# Antibody variants against a ribonuclease P protein

The target is the ribonuclease P protein component from Candidatus Berkelbacteria.

Target sequence: MLKNIHRLRKSREIQRVFQKGKQTRSQNFIIRYLPSRNQVSRFAFVVGTKVDKRATRRNALKRQMREVVRKNLEKVPAGFDIIIIGNKIPNWPIEQKKIVDELGKLLLSLH

Starting antibody Fv, numbered sequentially along each chain: VH: QVQLQQPGAELVKPGASVKLSCKASGYLSAATGIHWVKQRPGHGLEWIGEIFIAYGRINYNEKIQKKATLTADKSSSTAFMQLSSLTSEDSAVYYCARFNYVTQNTVWGAGTTVTVSS VL: DILLTQSPAILSVSPGERVSFSCRASQSVGDLLHWYQQRTNGSPRLLIKYATILESGIPSRFSGSGSGTDFTLSINSVESEDIANYYCQQLYLYPSTFGSGTKLEIK

Folding the sequences together gives this model.
């Protein structure tokens, strides 16, 4: 479980990352990220209805995304506010291995 | 386990510069920063800044901007702090510390005593 | 900047007594507050991380409590080797800050 200190929750802070953050992307994920005054990196996860209309499926993807972040925390640079966005994916559900590999590599590219 | 090596003492003249080293003897992850902390005799601890050797990001305490410059040599796992325009107020022990932002563990060096002769 | 206020400045106790150190933050730091021991001529030594978690190798007589703005370090039975200065540090917002410290003396 991703600890509370690594969770980005305040809507104003999330909006700032959307507005001012840098972006990197892969086939299935978009990451927006912004340096912050918080020393630990914090994460928000976004999966819109364009990805899947079913809330249970969107929440399942969010849980998988959180687990990838949790397992890779030591490889992610500190001091960022980070939004991880599930992109529109034509073949749902996505395999766990593809999530791990693709999102893991994308997280390692932040700087 | 990571150890940090710092030289024990530096004697320097007012107005000069000094470059302090902090050599890490183990693996440093991307989530690990090298912090620099000043302690004047009889005073508490003052955070100067940090550098991430793995990717080069630096964060400074803005209140002491321009006194200290942080650099690193990734190949030798060594962080450096240069102190410029030295005065007697810069006489202090300067610690480096390894801080892991995932585990919150720290390892402190033994500190370098800088003496600015008046 | 987040101000950390430690009180009292000096604690003077007898061996075997329970002692508590207070650290108050000027704004919430969640649980990102750490406690250090610094003996005379020594480097700071991490005792407690995440406000409550005992660092590996630290005697079980040490414990930490609190979250947000109010934090406590406790020693349930003080030993002579515990003579030191004790500092809290927040690692929540840049710049990181330390409390002014509490000196523990043994009567």
């Amino acid at each position: 479980m991703l600890k509370n200190i690594h969770r980005l929750r305040k809507s104003r802070e999330i909006q700032r990352v959307f507005q001012k953050g840098k972006q990197t992307r892969s086939q299935n994920f978009i990451i927006r990220y912004l340096p912050s005054r918080n020393q630990v990196s914090r994460f928000a996860f976004v999966v819109g209805t364009k990805v899947d209309k079913r809330a249970t499926r969107r929440n399942a993807l969010k849980r998988q995304m959180r687990e990838v972040v949790r397992k890779n925390l030591e490889k992610v640079p500190a001091g960022f506010d980070i939004i991880i966005i599930g992109n529109k994916i034509p073949n749902w559900p996505i395999e766990q291995k593809k999530i791990v590999d693709e999102l893991g590599k994308l997280l390692l590219s932040l700087h | 386990q990571v150890q940090l090596q710092q030289p024990g003492a530096e004697l320097v003249k007012p107005g000069a510069s000094v470059k302090l080293s902090c050599k890490a003897s183990g693996y440093l992850s991307a989530a690990t920063g090298i912090h620099w902390v000043k302690q004047r005799p009889g005073h508490g601890l003052e955070w100067i800044g940090e550098i991430f050797i793995a990717y080069g990001r630096i964060n400074y305490n803005e209140k002491i901007q321009k006194k200290a410059t942080l650099t690193a040599d990734k190949s030798s796992s060594t962080a450096f702090m240069q102190l410029s325009s030295l005065t007697s107020e810069d006489s202090a022990v300067y610690y480096c510390a390894r801080f892991n932002y995932v585990t919150q563990n720290t390892v402190w060096g033994a500190g370098t005593t800088v003496t600015v002769s008046s | 900047d987040i101000l950390l206020t430690q009180s009292p400045a000096i604690l003077s106790v007898s061996p075997g007594e329970r002692v508590s150190f207070s650290c108050r933050a000027s704004q919430s730091v969640g649980d990102l507050l750490h406690w250090y021991q610094q003996r005379t001529n020594g480097s700071p030594r991490l005792l407690i991380k995440y406000a409550t978690i005992l660092e590996s190798g630290i005697p079980s007589r040490f414990s930490g409590s609190g979250s947000g703005t109010d934090f406590t370090l406790s020693i349930n039975s003080v030993e002579s080797e515990d003579i030191a200065n004790y500092y809290c540090q927040q690692l929540y917002l840049y710049p990181s800050t330390f409390g002014s410290g509490t000196k523990l003396e043994i009567k």

All structures and binding outcomes here are computed, and none has been tested by experiment.

## Heavy-chain serine 29 to phenylalanine, light-chain proline 95 to arginine

This variant ranks far lower than the starting sequence and yields no reliable model of the complex. In the parent sequence, Ser29 in CDR-H1 rests against target Glu74, while Pro95 in CDR-L3 only grazes target Arg37 and Gln39. A bulky ring may crowd Glu74, or losing proline may loosen CDR-L3.

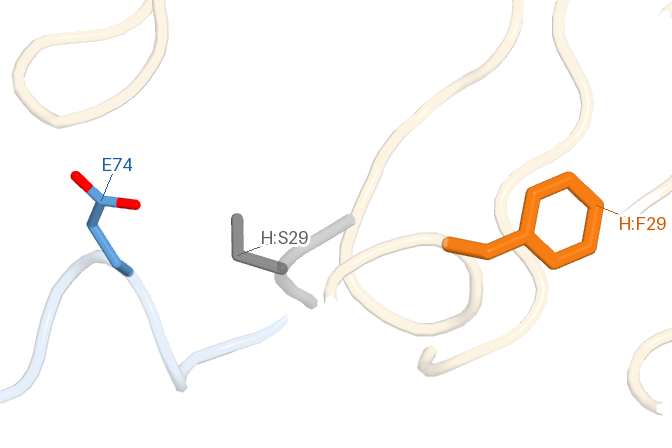
Heavy-chain serine 29 to phenylalanine, overlaid on the parent pose near target Glu74, with the old side chain gray, the new one orange and the target blue. Dashes in these pictures mark polar contacts in a single prediction; the description keeps to bonds found in a majority of the models.

## Light-chain tyrosine 92 to phenylalanine and serine 96 to threonine

These CDR-L3 swaps leave the ranking essentially unchanged, and neither is kept. Phe92 makes the same backbone-to-backbone hydrogen bond with target Gln39 as Tyr92, suggesting that the hydroxyl is dispensable. Thr96, like serine, only brushes Gln39.

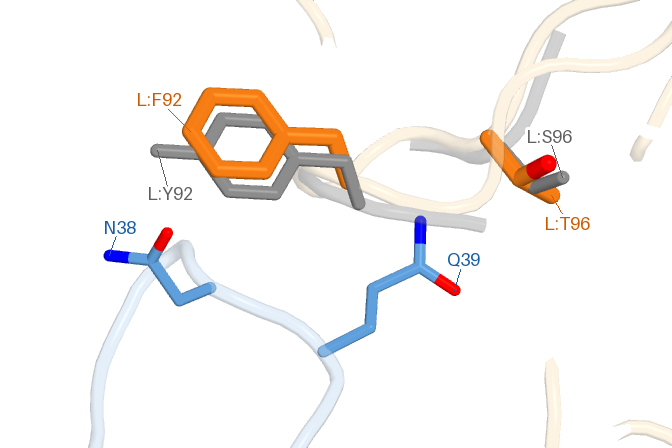
Light-chain tyrosine 92 to phenylalanine and serine 96 to threonine, with target Asn38 and Gln39.

## Heavy-chain alanine 30 to tryptophan and arginine 57 to aspartate, light-chain tyrosine 92 to histidine

The combination is predicted to impair binding severely, leaving the pose uncertain. In the parent sequence, heavy-chain Ala30 lies against target Lys75, and Arg57 in CDR-H2 hydrogen-bonds to the backbone of target Ala78 and Gly79. Aspartate cannot donate those bonds and tryptophan may be too bulky, but His92 could also contribute.

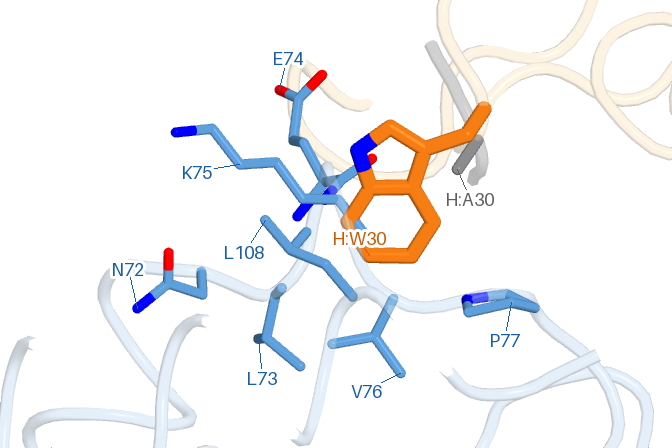
Heavy-chain alanine 30 to tryptophan, overlaid on the parent pose beside target Glu74, Lys75 and Pro77.

## Light-chain leucine 91 to methionine and tyrosine 92 to asparagine

This pair underperforms badly in silico, with no dependable pose. The parent's Leu91 sits against target Gln39, and Tyr92 bonds to that residue through the backbone. Asparagine could in principle keep that bond, so the ring may matter for supporting the loop, although methionine may equally be responsible.

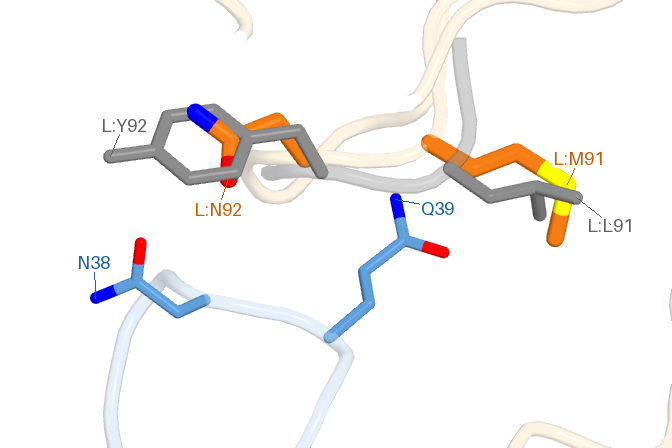
Light-chain leucine 91 to methionine and tyrosine 92 to asparagine, with target Asn38 and Gln39.

## Heavy-chain histidine 35 to phenylalanine, light-chain tyrosine 92 to phenylalanine

The variant ranks about level with the parent sequence, which stays in place. His35 in CDR-H1 has only a marginal contact with target Gln39, and Phe35 loses it at little apparent cost. Phe92 again preserves the backbone bond to Gln39.

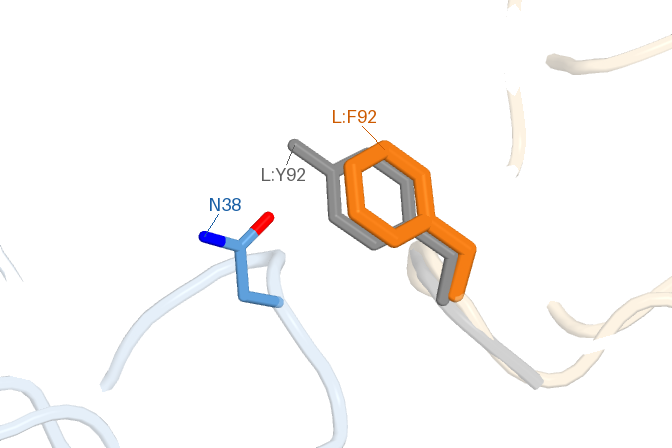
Light-chain tyrosine 92 to phenylalanine, with target Asn38.

## Heavy-chain arginine 57 to asparagine, light-chain tyrosine 92 to lysine and proline 95 to alanine

Together these swaps are computed to be highly unfavorable, and no trustworthy pose emerges. Asparagine may be too short to reach the target's Ala78–Phe80 stretch as Arg57 does. CDR-L3 also loses both its ring at 92 and its proline, so the cause cannot be isolated.

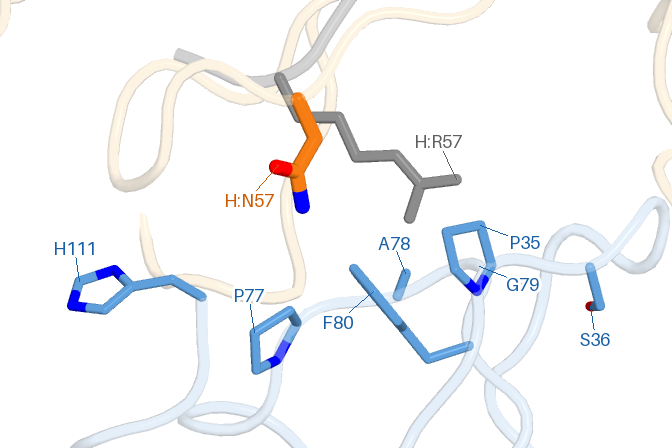
Heavy-chain arginine 57 to asparagine, with target Pro35, Ala78, Gly79 and Phe80.

## Light-chain tyrosine 92 to glutamine and tyrosine 94 to glutamate

This variant is expected to be a much weaker binder, and its placement is unresolved. The parent's Tyr94 hydrogen-bonds through its backbone to target Arg37 and lies against Arg37 and Gln39. Glutamate might seem a natural partner for arginine, but any attraction appears insufficient to offset removing both rings.

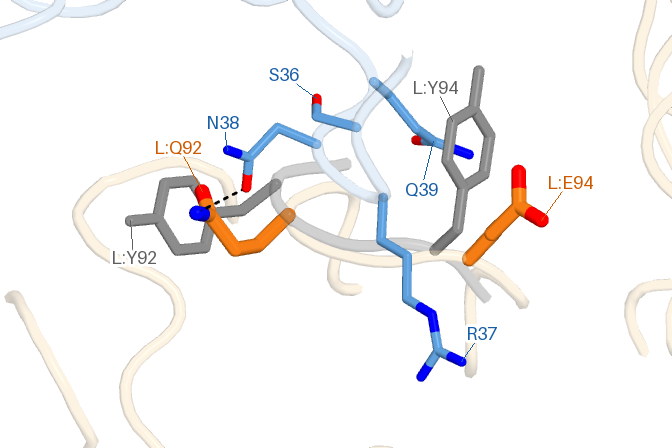
Light-chain tyrosine 92 to glutamine and tyrosine 94 to glutamate, with target Ser36 through Gln39.

## Heavy-chain serine 29 to glycine and asparagine 100 to aspartate, light-chain tyrosine 94 to arginine

These swaps make little difference to predicted binding and are not kept. Gly29 retains only a faint contact with target Glu74, and Asp100 in CDR-H3 loses asparagine's hydrogen bond to it, plausibly through charge repulsion. Arg94 preserves tyrosine's contacts and adds bonds to the backbone of target Ser36 and Asn38. Gains and losses may cancel.

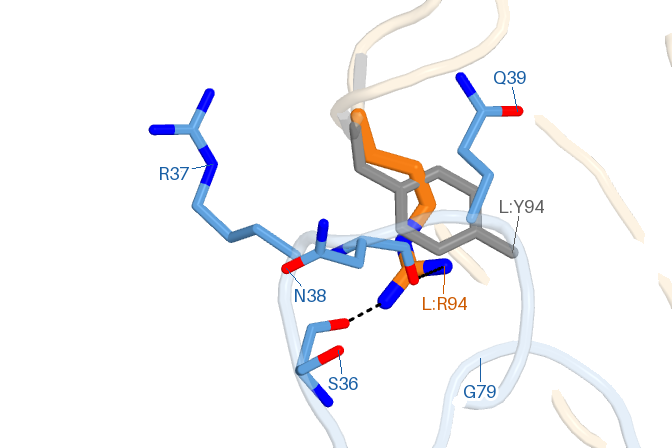
Light-chain tyrosine 94 to arginine, with target Ser36 through Gln39 and Gly79.

## Heavy-chain tyrosine 101 to histidine, light-chain glycine 30 to glutamine

This pair ranks far higher and becomes the parent sequence. His101 in CDR-H3 stays against target Gln39 and Ala78, but gives up tyrosine's hydrogen bond to Gln39 and its contact with Val40. Gln30 in CDR-L1 reaches target Ile5, where glycine had no stable contact, and heavy-chain Ala30 now meets target Pro77. The smaller ring may let the antibody settle more closely, or the added packing on Ile5 may drive the gain.

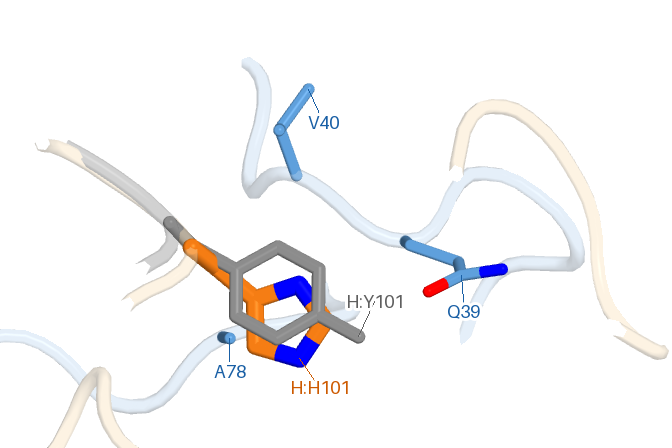
Heavy-chain tyrosine 101 to histidine, with target Gln39, Val40 and Ala78.

## Light-chain tyrosine 94 to isoleucine and proline 95 to leucine

The variant underperforms the new parent sequence by a wide margin in silico. Ile94 keeps the backbone bond to target Arg37 and adds contacts with Asn38 and Gln39, while heavy-chain His101 gains a bond to Gln39. Leu95 loses proline's faint contact, and light-chain Leu93 leaves target Asn38. These contacts do not explain so large a drop; altered loop geometry might.

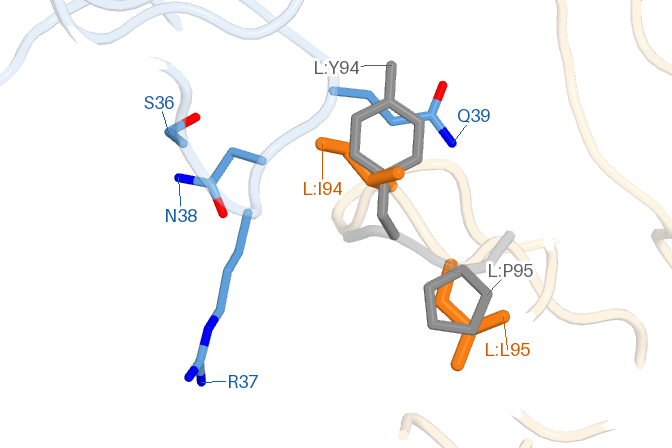
Light-chain tyrosine 94 to isoleucine and proline 95 to leucine, with target Ser36 through Gln39.

## Light-chain leucine 91 to glycine and tyrosine 94 to histidine

These swaps are predicted to improve binding, and both carry forward. Gly91 gives up most of leucine's contact with target Gln39. His94 keeps the backbone bond to target Arg37 and the contact with Gln39, but no longer packs against Arg37. Reduced contact does not account for the gain, though smaller residues may ease crowding around Gln39.

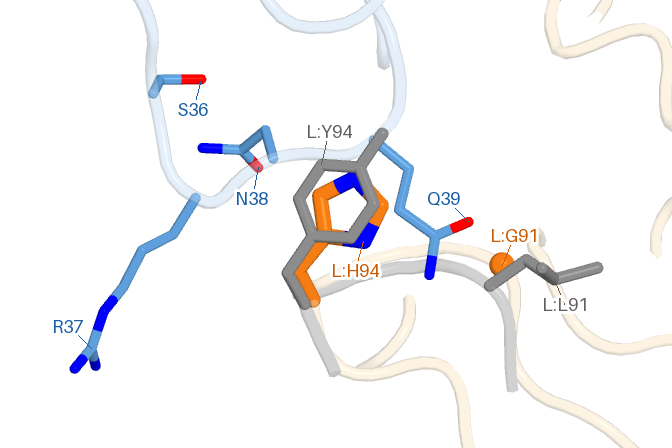
Light-chain leucine 91 to glycine and tyrosine 94 to histidine, with target Ser36 through Gln39.

## Heavy-chain serine 29 to asparagine, alanine 30 to lysine and phenylalanine 99 to tyrosine

This variant is expected to be a stronger binder and becomes the parent sequence. Asn29 hydrogen-bonds to the side chain of target Glu74, where serine now bonds to the backbone. Lys30 loses alanine's backbone bond to Glu74, but extends along target Lys75, Val76 and Pro77 and bonds to the backbone of Leu108 and Leu110. Its amine plausibly suits the exposed carbonyls at the end of that helix. Tyr99 in CDR-H3 loses a slight contact with target Gln39. The CDR-H1 contacts offer the likeliest explanation, although no swap is tested alone.

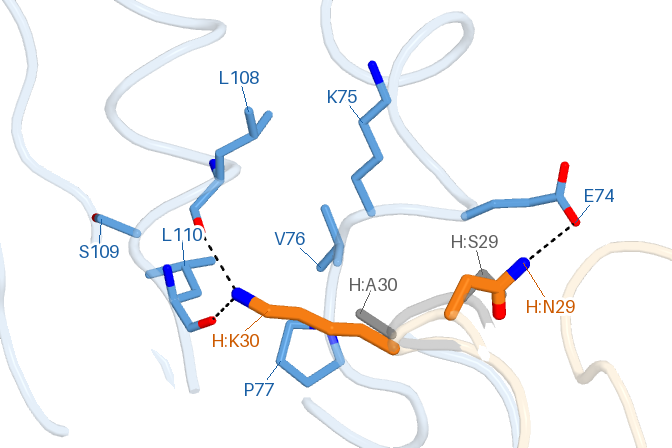
Heavy-chain serine 29 to asparagine and alanine 30 to lysine, with target Glu74 through Pro77 and Leu108 through Leu110.

## Heavy-chain arginine 57 to leucine, light-chain histidine 94 to threonine

The pair ranks far lower and gives no convincing pose. In the parent sequence, Arg57 now lies against target Pro35 and Phe80, while His94 meets Arg37 and Gln39. Leucine could suit those nonpolar neighbors but lacks arginine's reach and charge. Threonine, branched near the backbone like isoleucine, may also fit poorly at 94.

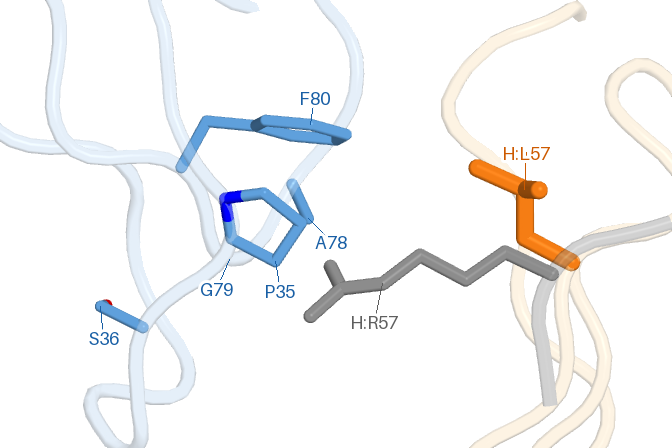
Heavy-chain arginine 57 to leucine, overlaid on the parent pose near target Pro35 and Phe80.

## Heavy-chain arginine 57 to lysine, light-chain leucine 93 to lysine

The two lysines are computed to be roughly neutral and are not adopted. Lys57 leaves target Pro35, but stays against Phe80 and bonds to the Ala78 backbone, consistent with a preference for a long, basic side chain. Lys93 in CDR-L3 trades contact with target Arg37 for a hydrogen bond to Asn38, and keeps its backbone bond to Gln39.

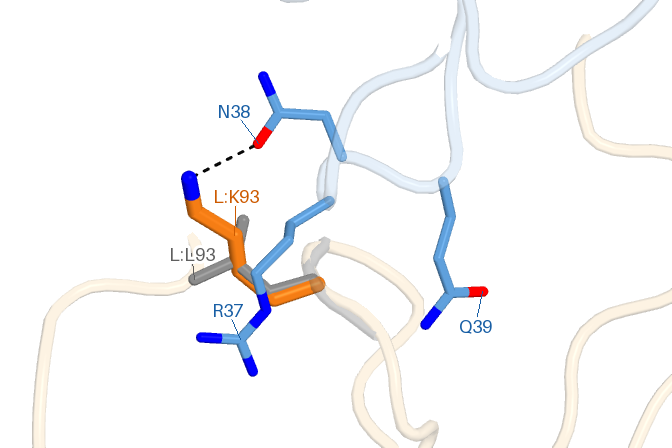
Light-chain leucine 93 to lysine, with target Arg37, Asn38 and Gln39.

## Heavy-chain lysine 30 to leucine, light-chain leucine 32 to isoleucine and tyrosine 50 to serine

This combination is predicted to impair binding, so the parent sequence stands. Leu30 regains the backbone bond to target Glu74 but loses Val76 and the bonds to Leu108 and Leu110. Ile32 in CDR-L1 still touches target Ile5, whereas Ser50 in CDR-L2 loses tyrosine's packing against target Lys3 and Ile5. Either loss could explain the decline.

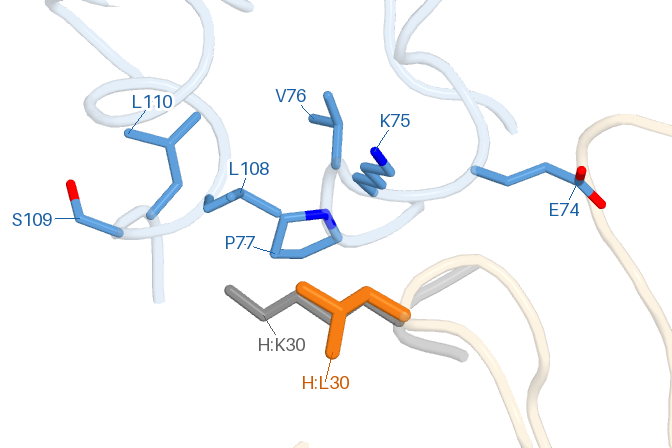
Heavy-chain lysine 30 to leucine, with target Glu74 through Pro77 and Leu108 through Leu110.

## The resulting design and what the target favors

The best design ranks far higher than the start and has a confidently predicted interface. It carries heavy-chain Asn29, Lys30, Tyr99 and His101, and light-chain Gln30, Gly91 and His94.

Final sequence: VH: QVQLQQPGAELVKPGASVKLSCKASGYLNKATGIHWVKQRPGHGLEWIGEIFIAYGRINYNEKIQKKATLTADKSSSTAFMQLSSLTSEDSAVYYCARYNHVTQNTVWGAGTTVTVSS VL: DILLTQSPAILSVSPGERVSFSCRASQSVQDLLHWYQQRTNGSPRLLIKYATILESGIPSRFSGSGSGTDFTLSINSVESEDIANYYCQQGYLHPSTFGSGTKLEIK

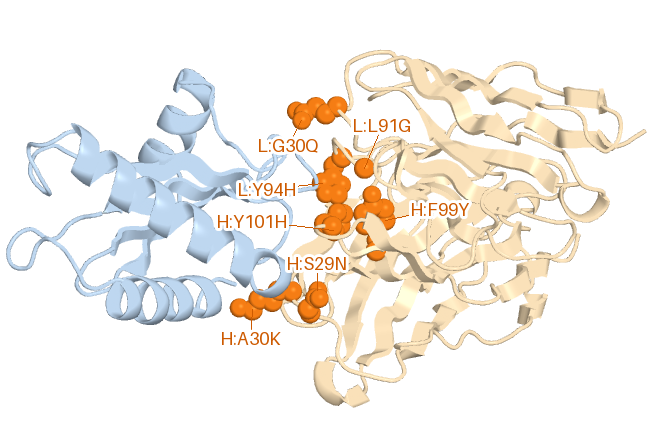
The final complex, with the target pale blue, the antibody pale orange and side chains that differ from the start as orange spheres.

Around target Glu74, the predictions favor compact hydrogen-bond donors, as heavy-chain Asn29 and Asn100 provide, with Val102 against target Leu73. Heavy-chain 30 appears to suit a long, flexible amine that reaches the backbone of target Leu108 and Leu110. Near target Pro77 through Phe80, the models retain heavy-chain Phe52 and Tyr55 and favor arginine or lysine at 57.

The target's Arg37–Gln39 loop is held largely by the backbone of light-chain residues 92 to 94. Here the predictions favor an aromatic ring at 92, proline at 95, and the modest bulk of light-chain Gly91 and His94 and heavy-chain His101. At the target's N-terminus, light-chain Gln30, Leu32 and Tyr50 cover Ile5, while Asp31 forms a salt bridge with Lys3.

The predictions argue against large hydrophobic residues at heavy-chain 29 and 30, short or uncharged ones at heavy-chain 57, and branched or acidic ones at light-chain 94, as well as removing the ring at light-chain 92 or the proline at 95. Because every variant combines swaps, these preferences remain inferences.